User: The target is a bacterial lipocalin/cytosolic fatty-acid binding domain-containing protein: MKHIVSLFSILTLASCSTAYLALETVQEFDINKYMGKWYEISRLPNTFEEGLEENTASYRIDDDGTIVVINEGRLINDKTKIKQAKGKAWAPDPKEPGKLKVSFFWPFSGDYWVLKVDTDYTYALVGGPTGEYLWILSRERDIDPVILEELKTYAGKLGFPVKNMISGLAN

The starting binder is a nanobody, numbered sequentially: EVQLVESGGGLVQAGGSLRLSCAASGSYYSGDIGGWYRQAPGKQRVVVASIAHNGTQFYSNSVKGRFTISRDNAKNTVYLQMNSLKPEDTAVYYCWLFRFYDDAYWGQGTQVTVSS

Backbone model:
Amino acid sequence: MKHIVSLFSILTLASCSTAYLALETVQEFDINKYMGKWYEISRLPNTFEEGLEENTASYRIDDDGTIVVINEGRLINDKTKIKQAKGKAWAPDPKEPGKLKVSFFWPFSGDYWVLKVDTDYTYALVGGPTGEYLWILSRERDIDPVILEELKTYAGKLGFPVKNMISGLAN
Amino acid sequence: EVQLVESGGGLVQAGGSLRLSCAASGSYYSGDIGGWYRQAPGKQRVVVASIAHNGTQFYSNSVKGRFTISRDNAKNTVYLQMNSLKPEDTAVYYCWLFRFYDDAYWGQGTQVTVSS
């Protein structure tokens, strides 16, 4: 009798669960080299950045070891206005240095998974485990087009809907 | 600009139930986080429950298991179902909305009074 109940419970949970991508994150990740300012080159559409362009993220380590996150974006319909959001980030498992959490409103957090970063920390591919969030970041307002295409191709192989990606840069 | 209108407060006997509604007008985005705070007489305003756009919920320990927060994005409305009400739940209940990149917005409050 308990075997039948367990099978139904397993099937029910599987039918209701969020789909996850089989993602690997960077295994060697120097958080200190990741600090500073990043420009959003491209992203998947998300509700948080609707109506914004020229988005940036700035990171610094606070005295308690947490990461201060400052996101900025310029209103598309009013270029004189800059919006800012301040949050915190942390790595909950030191064995998974590329899997961070980010929070802008307690107690809610999102996944910030570093999927690729170059050895000089000049570009990065960041996303979430469900395929809903993806960013291509650069230390500069541009990126080598070959690198950009390589990052999109890589993300596509991981299962991200990369044909839906949009530019974070102003026209 | 967002305007929040609370409704559903009132007088109820202990053990009873009330359902609060918070309708958002103006520029409402699906990425907002909504919630309820309350302020009992002579006390500070404290969190009751919050809900993120993806449906993730938070409850303070004093209401967990008795209150249920939900949202209907099509109606731009956040609900608080309050069951098994106690006299200690007596307070002014404030709806609030957090918009990413903006400050929080607050409603004017609705009184909930639980008589023994």

Where do they meet?

Advisor: The nanobody's CDRs cover the target's loop from Phe104 to Phe108, helical Phe48, nearby Leu52, and strand residues including Asn71, Glu72 and Lys83 to Ala85. All structures and outcomes here are computed, so they are informed guesses rather than measurements.

User: The first trial is Q57M, where CDR2's Gln57 grazes target Phe108. Would it be expected to raise or lower binding?

Advisor: Neither, most likely. Methionine also only grazes Phe108, so it probably adds little, although binder Ser30 picks up target Thr47. The starting design remains the incumbent.

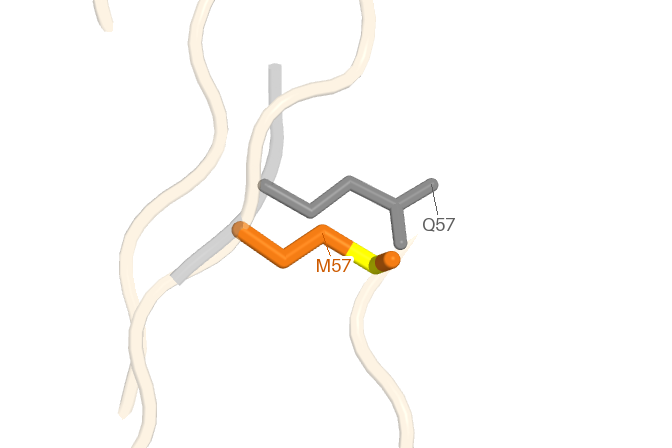
Q57M, with no target residue near enough to draw; close-ups show old side chains gray, new ones orange and target residues blue. Dashes in these pictures mark polar contacts in a single prediction; a bond that most other predictions lack is treated as absent in the text.

User: In CDR3, Phe100 rests on target Phe48, Ala85 and Phe104. Is F100I a predicted upgrade?

Advisor: Yes, a large one, and it becomes the incumbent. Isoleucine retains just Phe48 here, so the contacts don't explain the gain. Perhaps a compact, branched side chain fits more easily than a ring.

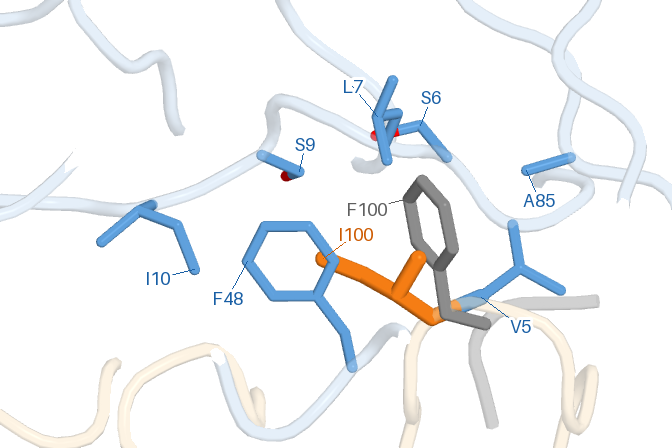
F100I, with target residues including Phe48 and Ala85.

User: CDR3's Phe98 touches target Phe104 and Phe105, while Tyr101 lies against target Phe48, Leu52, Asn71, Glu72 and Lys83 to Ala85. Is F98L+Y101M expected to enhance or reduce affinity?

Advisor: It is expected to reduce it greatly. No reliable binding arrangement emerges. Losing two rings may remove too much flat packing surface, though their effects can't be separated.

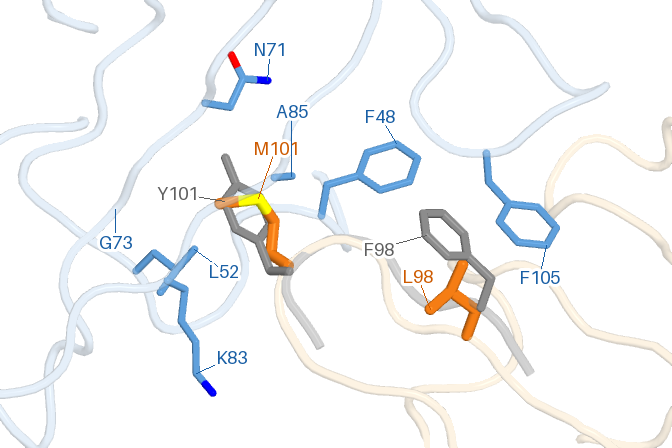
F98L+Y101M, with target Phe48, Leu52, Asn71, Gly73, Lys83, Ala85 and Phe105.

User: In CDR2, Thr56 touches target Phe108, and Gln57 has no consistent contact. Is T56N+Q57T likely to gain or lose affinity?

Advisor: It is predicted to gain, and both replacements carry forward. Asn56 keeps Phe108, Thr57 brushes it, and binder Ile100 reaches target Ala85. The loop may sit better, but such small contact changes give no clear explanation.

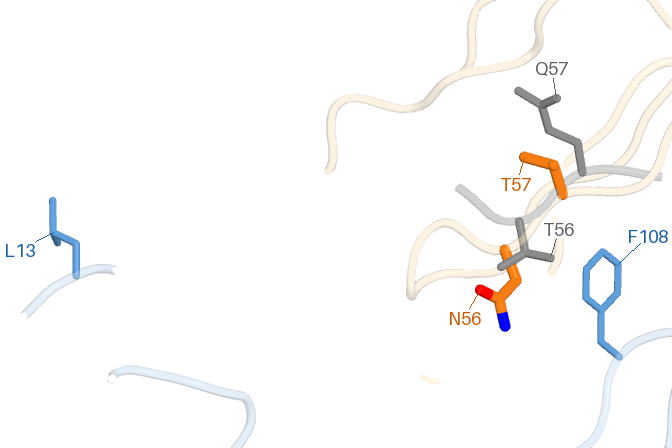
T56N+Q57T, with target Leu13 and Phe108.

User: CDR1's Ser30 hydrogen-bonds to target Thr47 and Tyr133, and Tyr101 fills its site between the target's helix and strands. Would S30T+Y101T help or hurt?

Advisor: It is predicted to hurt badly, leaving the binder's placement uncertain. Threonine keeps a hydroxyl at both positions, but is probably too short to stand in for tyrosine.

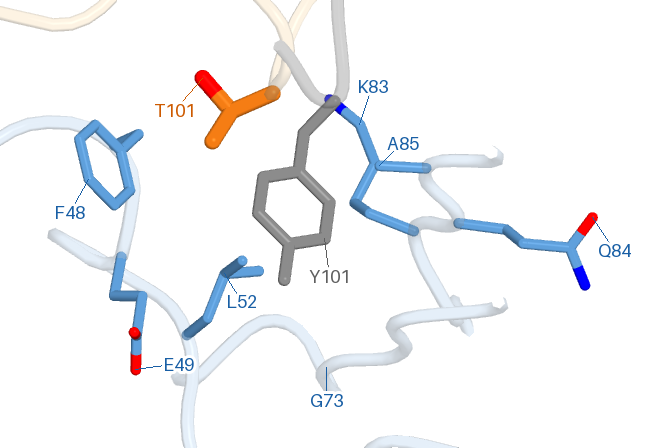
Y101T laid onto the earlier design's pose, with target residues including Phe48, Leu52 and Lys83.

User: In CDR2, Ser50 touches target Phe108 and Ile51 skims it; Tyr101 sits as before. Is predicted binding lost with S50K+I51V+Y101F?

Advisor: Yes, it declines steeply. Lys50 keeps Phe108, adds target Phe105 and hydrogen-bonds to target Trp106's backbone. Val51 and Phe101 retain their predecessors' contacts, while binder Ser30 loses its bond to Tyr133. A charge among aromatic rings could be costly, as could losing tyrosine's hydroxyl.

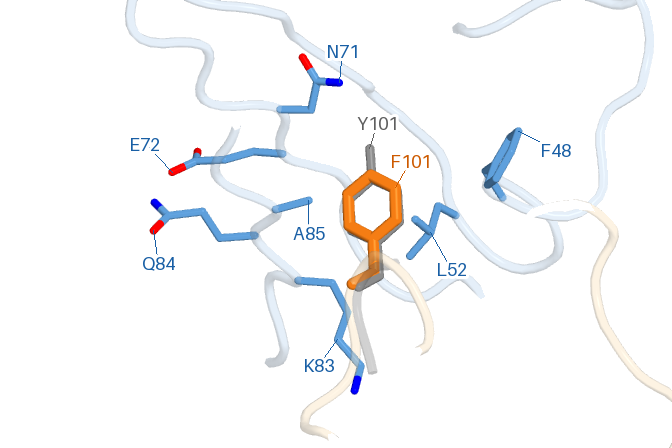
Y101F, with target Phe48, Leu52, Asn71, Glu72 and Lys83 to Ala85.

User: CDR1's Tyr29 leans on target Thr47 and Phe48, Ser30 bonds to target Thr47 and Tyr133, and CDR2's Ala52 meets target Phe108. Would Y29D+S30N+A52R be expected to raise or lower binding?

Advisor: Lower it sharply, most likely. The prediction finds no dependable complex. Aspartate and arginine put charges against largely hydrophobic surfaces, a plausible cause, though no replacement is isolated.

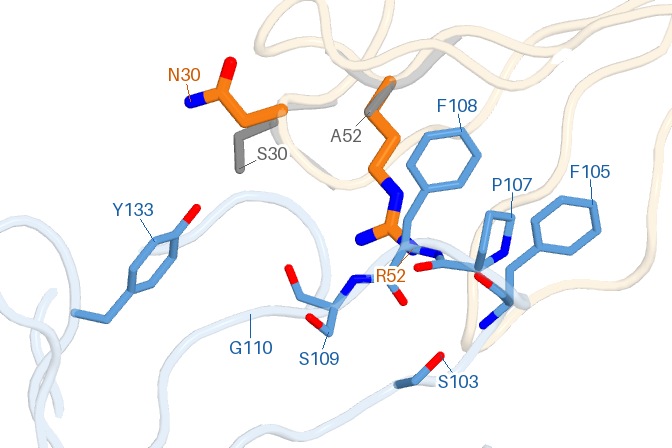
S30N and A52R laid onto the earlier design's pose, with target residues including Phe105, Phe108 and Tyr133.

User: CDR2's Phe58 covers target Trp106 and Pro107, and CDR3's Trp96 meets target Phe105. Is F58H+W96F a predicted upgrade?

Advisor: Yes, and it becomes the incumbent. Both new rings keep the same partners. Smaller rings may fit this aromatic loop more comfortably, but the contacts don't reveal which replacement matters.

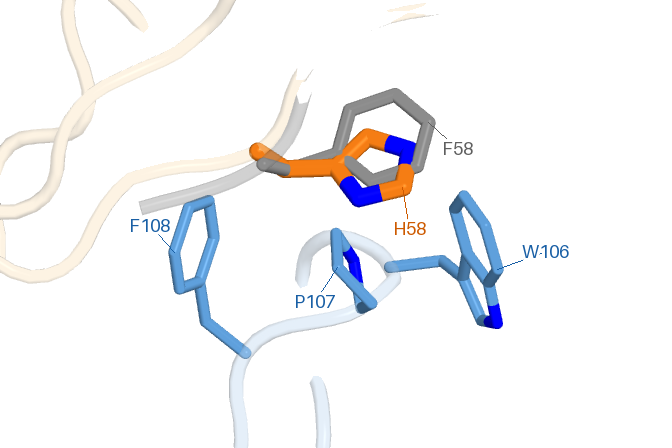
F58H, with target Trp106, Pro107 and Phe108.

User: Binder Ser30 now hydrogen-bonds to target Thr47 alone, and Ser50 touches target Phe108. Is S30I+S50V expected to enhance or reduce affinity?

Advisor: It is expected to reduce it. Ile30 has no lasting contact, while Val50 keeps Phe108 without adding partners. Giving up hydrogen bonds with nothing in return may account for the decline.

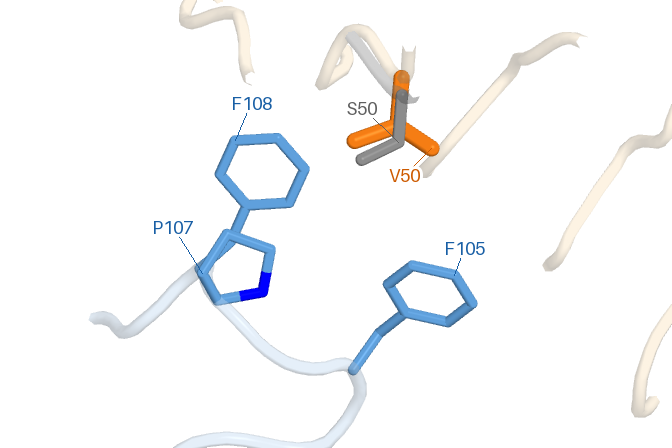
S50V, with target Phe105, Pro107 and Phe108.

User: Binder Asn56 lies on target Phe108, and Tyr101 still spans the target's helix and strands. Is N56V+Y101T likely to gain or lose affinity?

Advisor: It is likely to lose a great deal, with no trustworthy placement predicted. Both trials containing Y101T end this way, suggesting that the missing ring is responsible, though each includes another replacement.

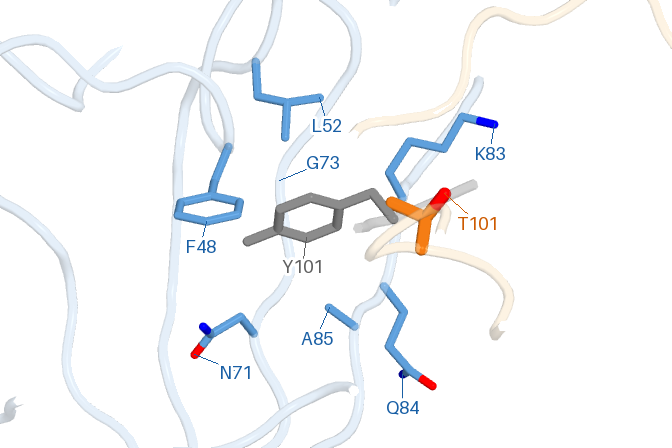
Y101T, with target Phe48, Leu52, Asn71, Gly73 and Lys83 to Ala85.

User: CDR1's Gly31 just brushes target Thr47, while Gly34 and CDR3's Ala104 make no regular contact. Would G31N+G34M+A104M help or hurt?

Advisor: It is predicted to help, and all three join the incumbent. Asn31 lies against target Phe48 and hydrogen-bonds to Tyr133, Met104 reaches target Phe105, and Met34 stays off the target. Binder Ser30 gives up its Thr47 bonds, but the new contacts plausibly compensate.

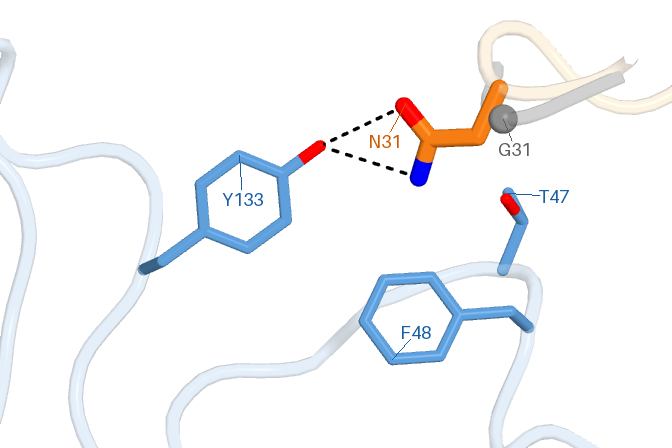
G31N, with target Thr47, Phe48 and Tyr133.

User: Binder Phe96 touches target Phe105, and Ile100 touches target Phe48 and Phe104. Is predicted binding lost with F96Y+I100L?

Advisor: Yes, it declines. Tyr96 keeps Phe105, and Leu100 keeps both partners and adds target Ala85, while binder Tyr29 loses Thr47. The extra hydroxyl may suit this greasy spot poorly, or leucine's different branching may spoil the fit.

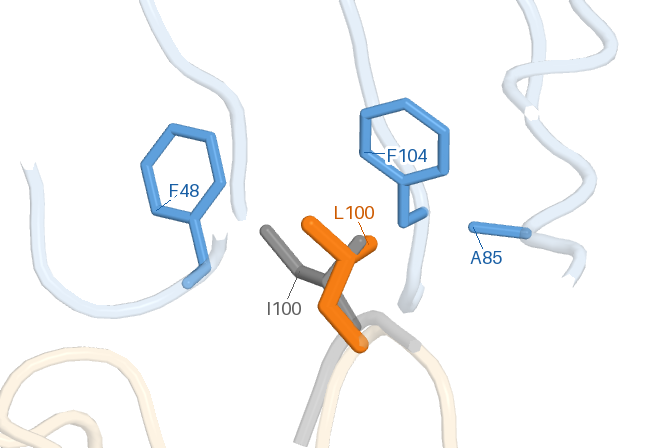
I100L, with target Phe48, Ala85 and Phe104.

User: Binder Ile51 grazes target Phe108, Tyr101 holds its usual site, and neighboring Asp102 forms a salt bridge with target Lys83. Would I51M+Y101W+D102A be expected to raise or lower binding?

Advisor: Lower it substantially, most likely. Met51 still grazes Phe108. Trp101 trades packing on Phe48 for a hydrogen bond to its backbone, keeping the other partners. Ala102 only skims target Gln84, and binder Tyr29 loses Thr47. The broken salt bridge and bulkier ring are both plausible causes.

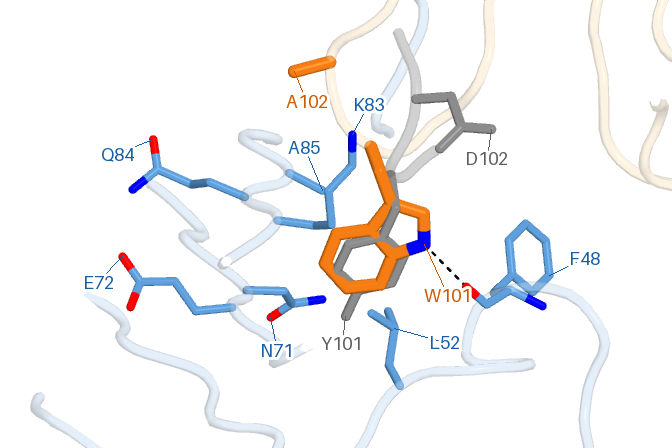
Y101W+D102A, with target Phe48, Leu52, Asn71, Glu72 and Lys83 to Ala85.

User: Binder Phe96 and Met104 both press on target Phe105. Is F96W+M104F a predicted upgrade?

Advisor: No, it's a predicted downgrade. Both still touch Phe105, so the contacts leave this unexplained. Two bulkier groups may crowd one target ring, consistent with the earlier gain when Trp96 gives way to phenylalanine.

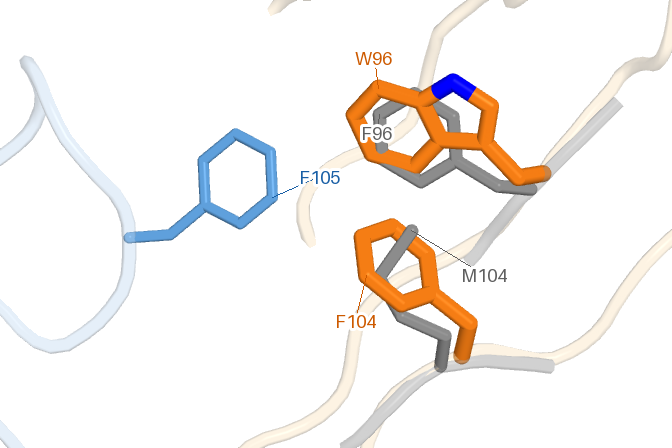
F96W+M104F, with target Phe105.

User: Binder Tyr101 still contacts target Phe48, Leu52, Asn71, Glu72 and Lys83 to Ala85. Is Y101L expected to enhance or reduce affinity?

Advisor: It is expected to reduce it greatly, although leucine touches the same residues. This trial isolates the position and suggests that hydrophobic contact alone is insufficient. Tyrosine's flat ring and polar tip probably suit this partly polar site together.

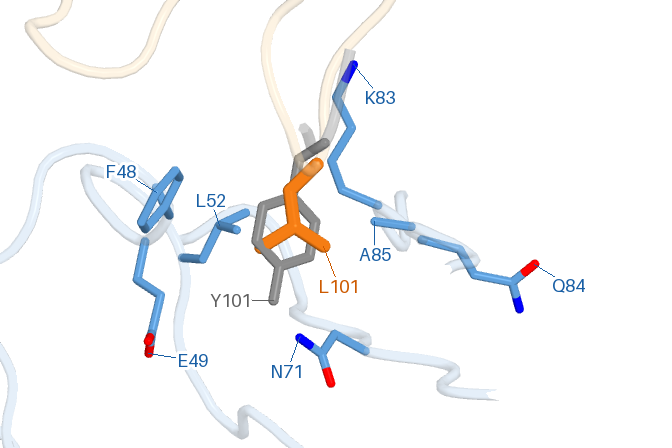
Y101L, with target Phe48, Glu49, Leu52, Asn71 and Lys83 to Ala85.

User: Which design is best overall?

Advisor: The one carrying G31N+G34M+T56N+Q57T+F58H+W96F+F100I+A104M, with a confidently modelled interface and far better predicted binding than the start: EVQLVESGGGLVQAGGSLRLSCAASGSYYSNDIMGWYRQAPGKQRVVVASIAHNGNTHYSNSVKGRFTISRDNAKNTVYLQMNSLKPEDTAVYYCFLFRIYDDMYWGQGTQVTVSS

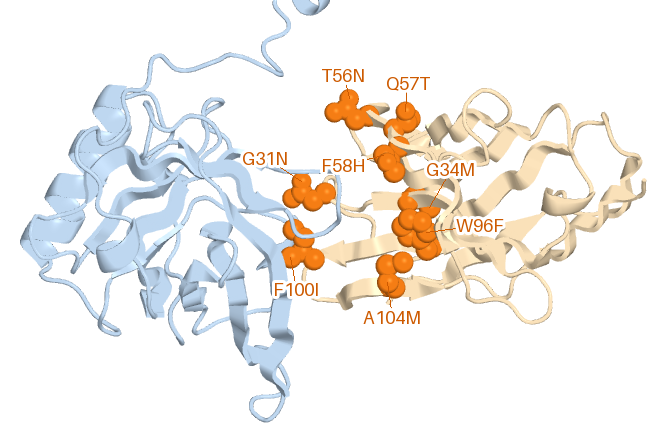
The final complex, with the target pale blue, the binder pale orange and side chains differing from the start as orange spheres.

User: What does this target want from a binder?

Advisor: The predictions favor tyrosine at binder position 101, between the target's helix and strands, and compact isoleucine at 100, against target Phe48 and Phe104. These two preferences are isolated by single replacements; the rest come from combined trials or retained contacts.

Around target Phe105, they favor moderately sized hydrophobic groups: binder Ile33, Phe96, Phe98 and Met104. Small or neutral Ser50, Ala52 and Asn56 meet target Phe108, and His58's ring covers target Trp106 and Pro107. Binder Tyr29 lies on target Thr47 and Phe48, Asn31 hydrogen-bonds to target Tyr133, and acidic Asp102 pairs with target Lys83.

They argue against replacing Tyr101, placing charges on the aromatic patches, crowding target Phe105, or giving up polar contacts with nothing in return.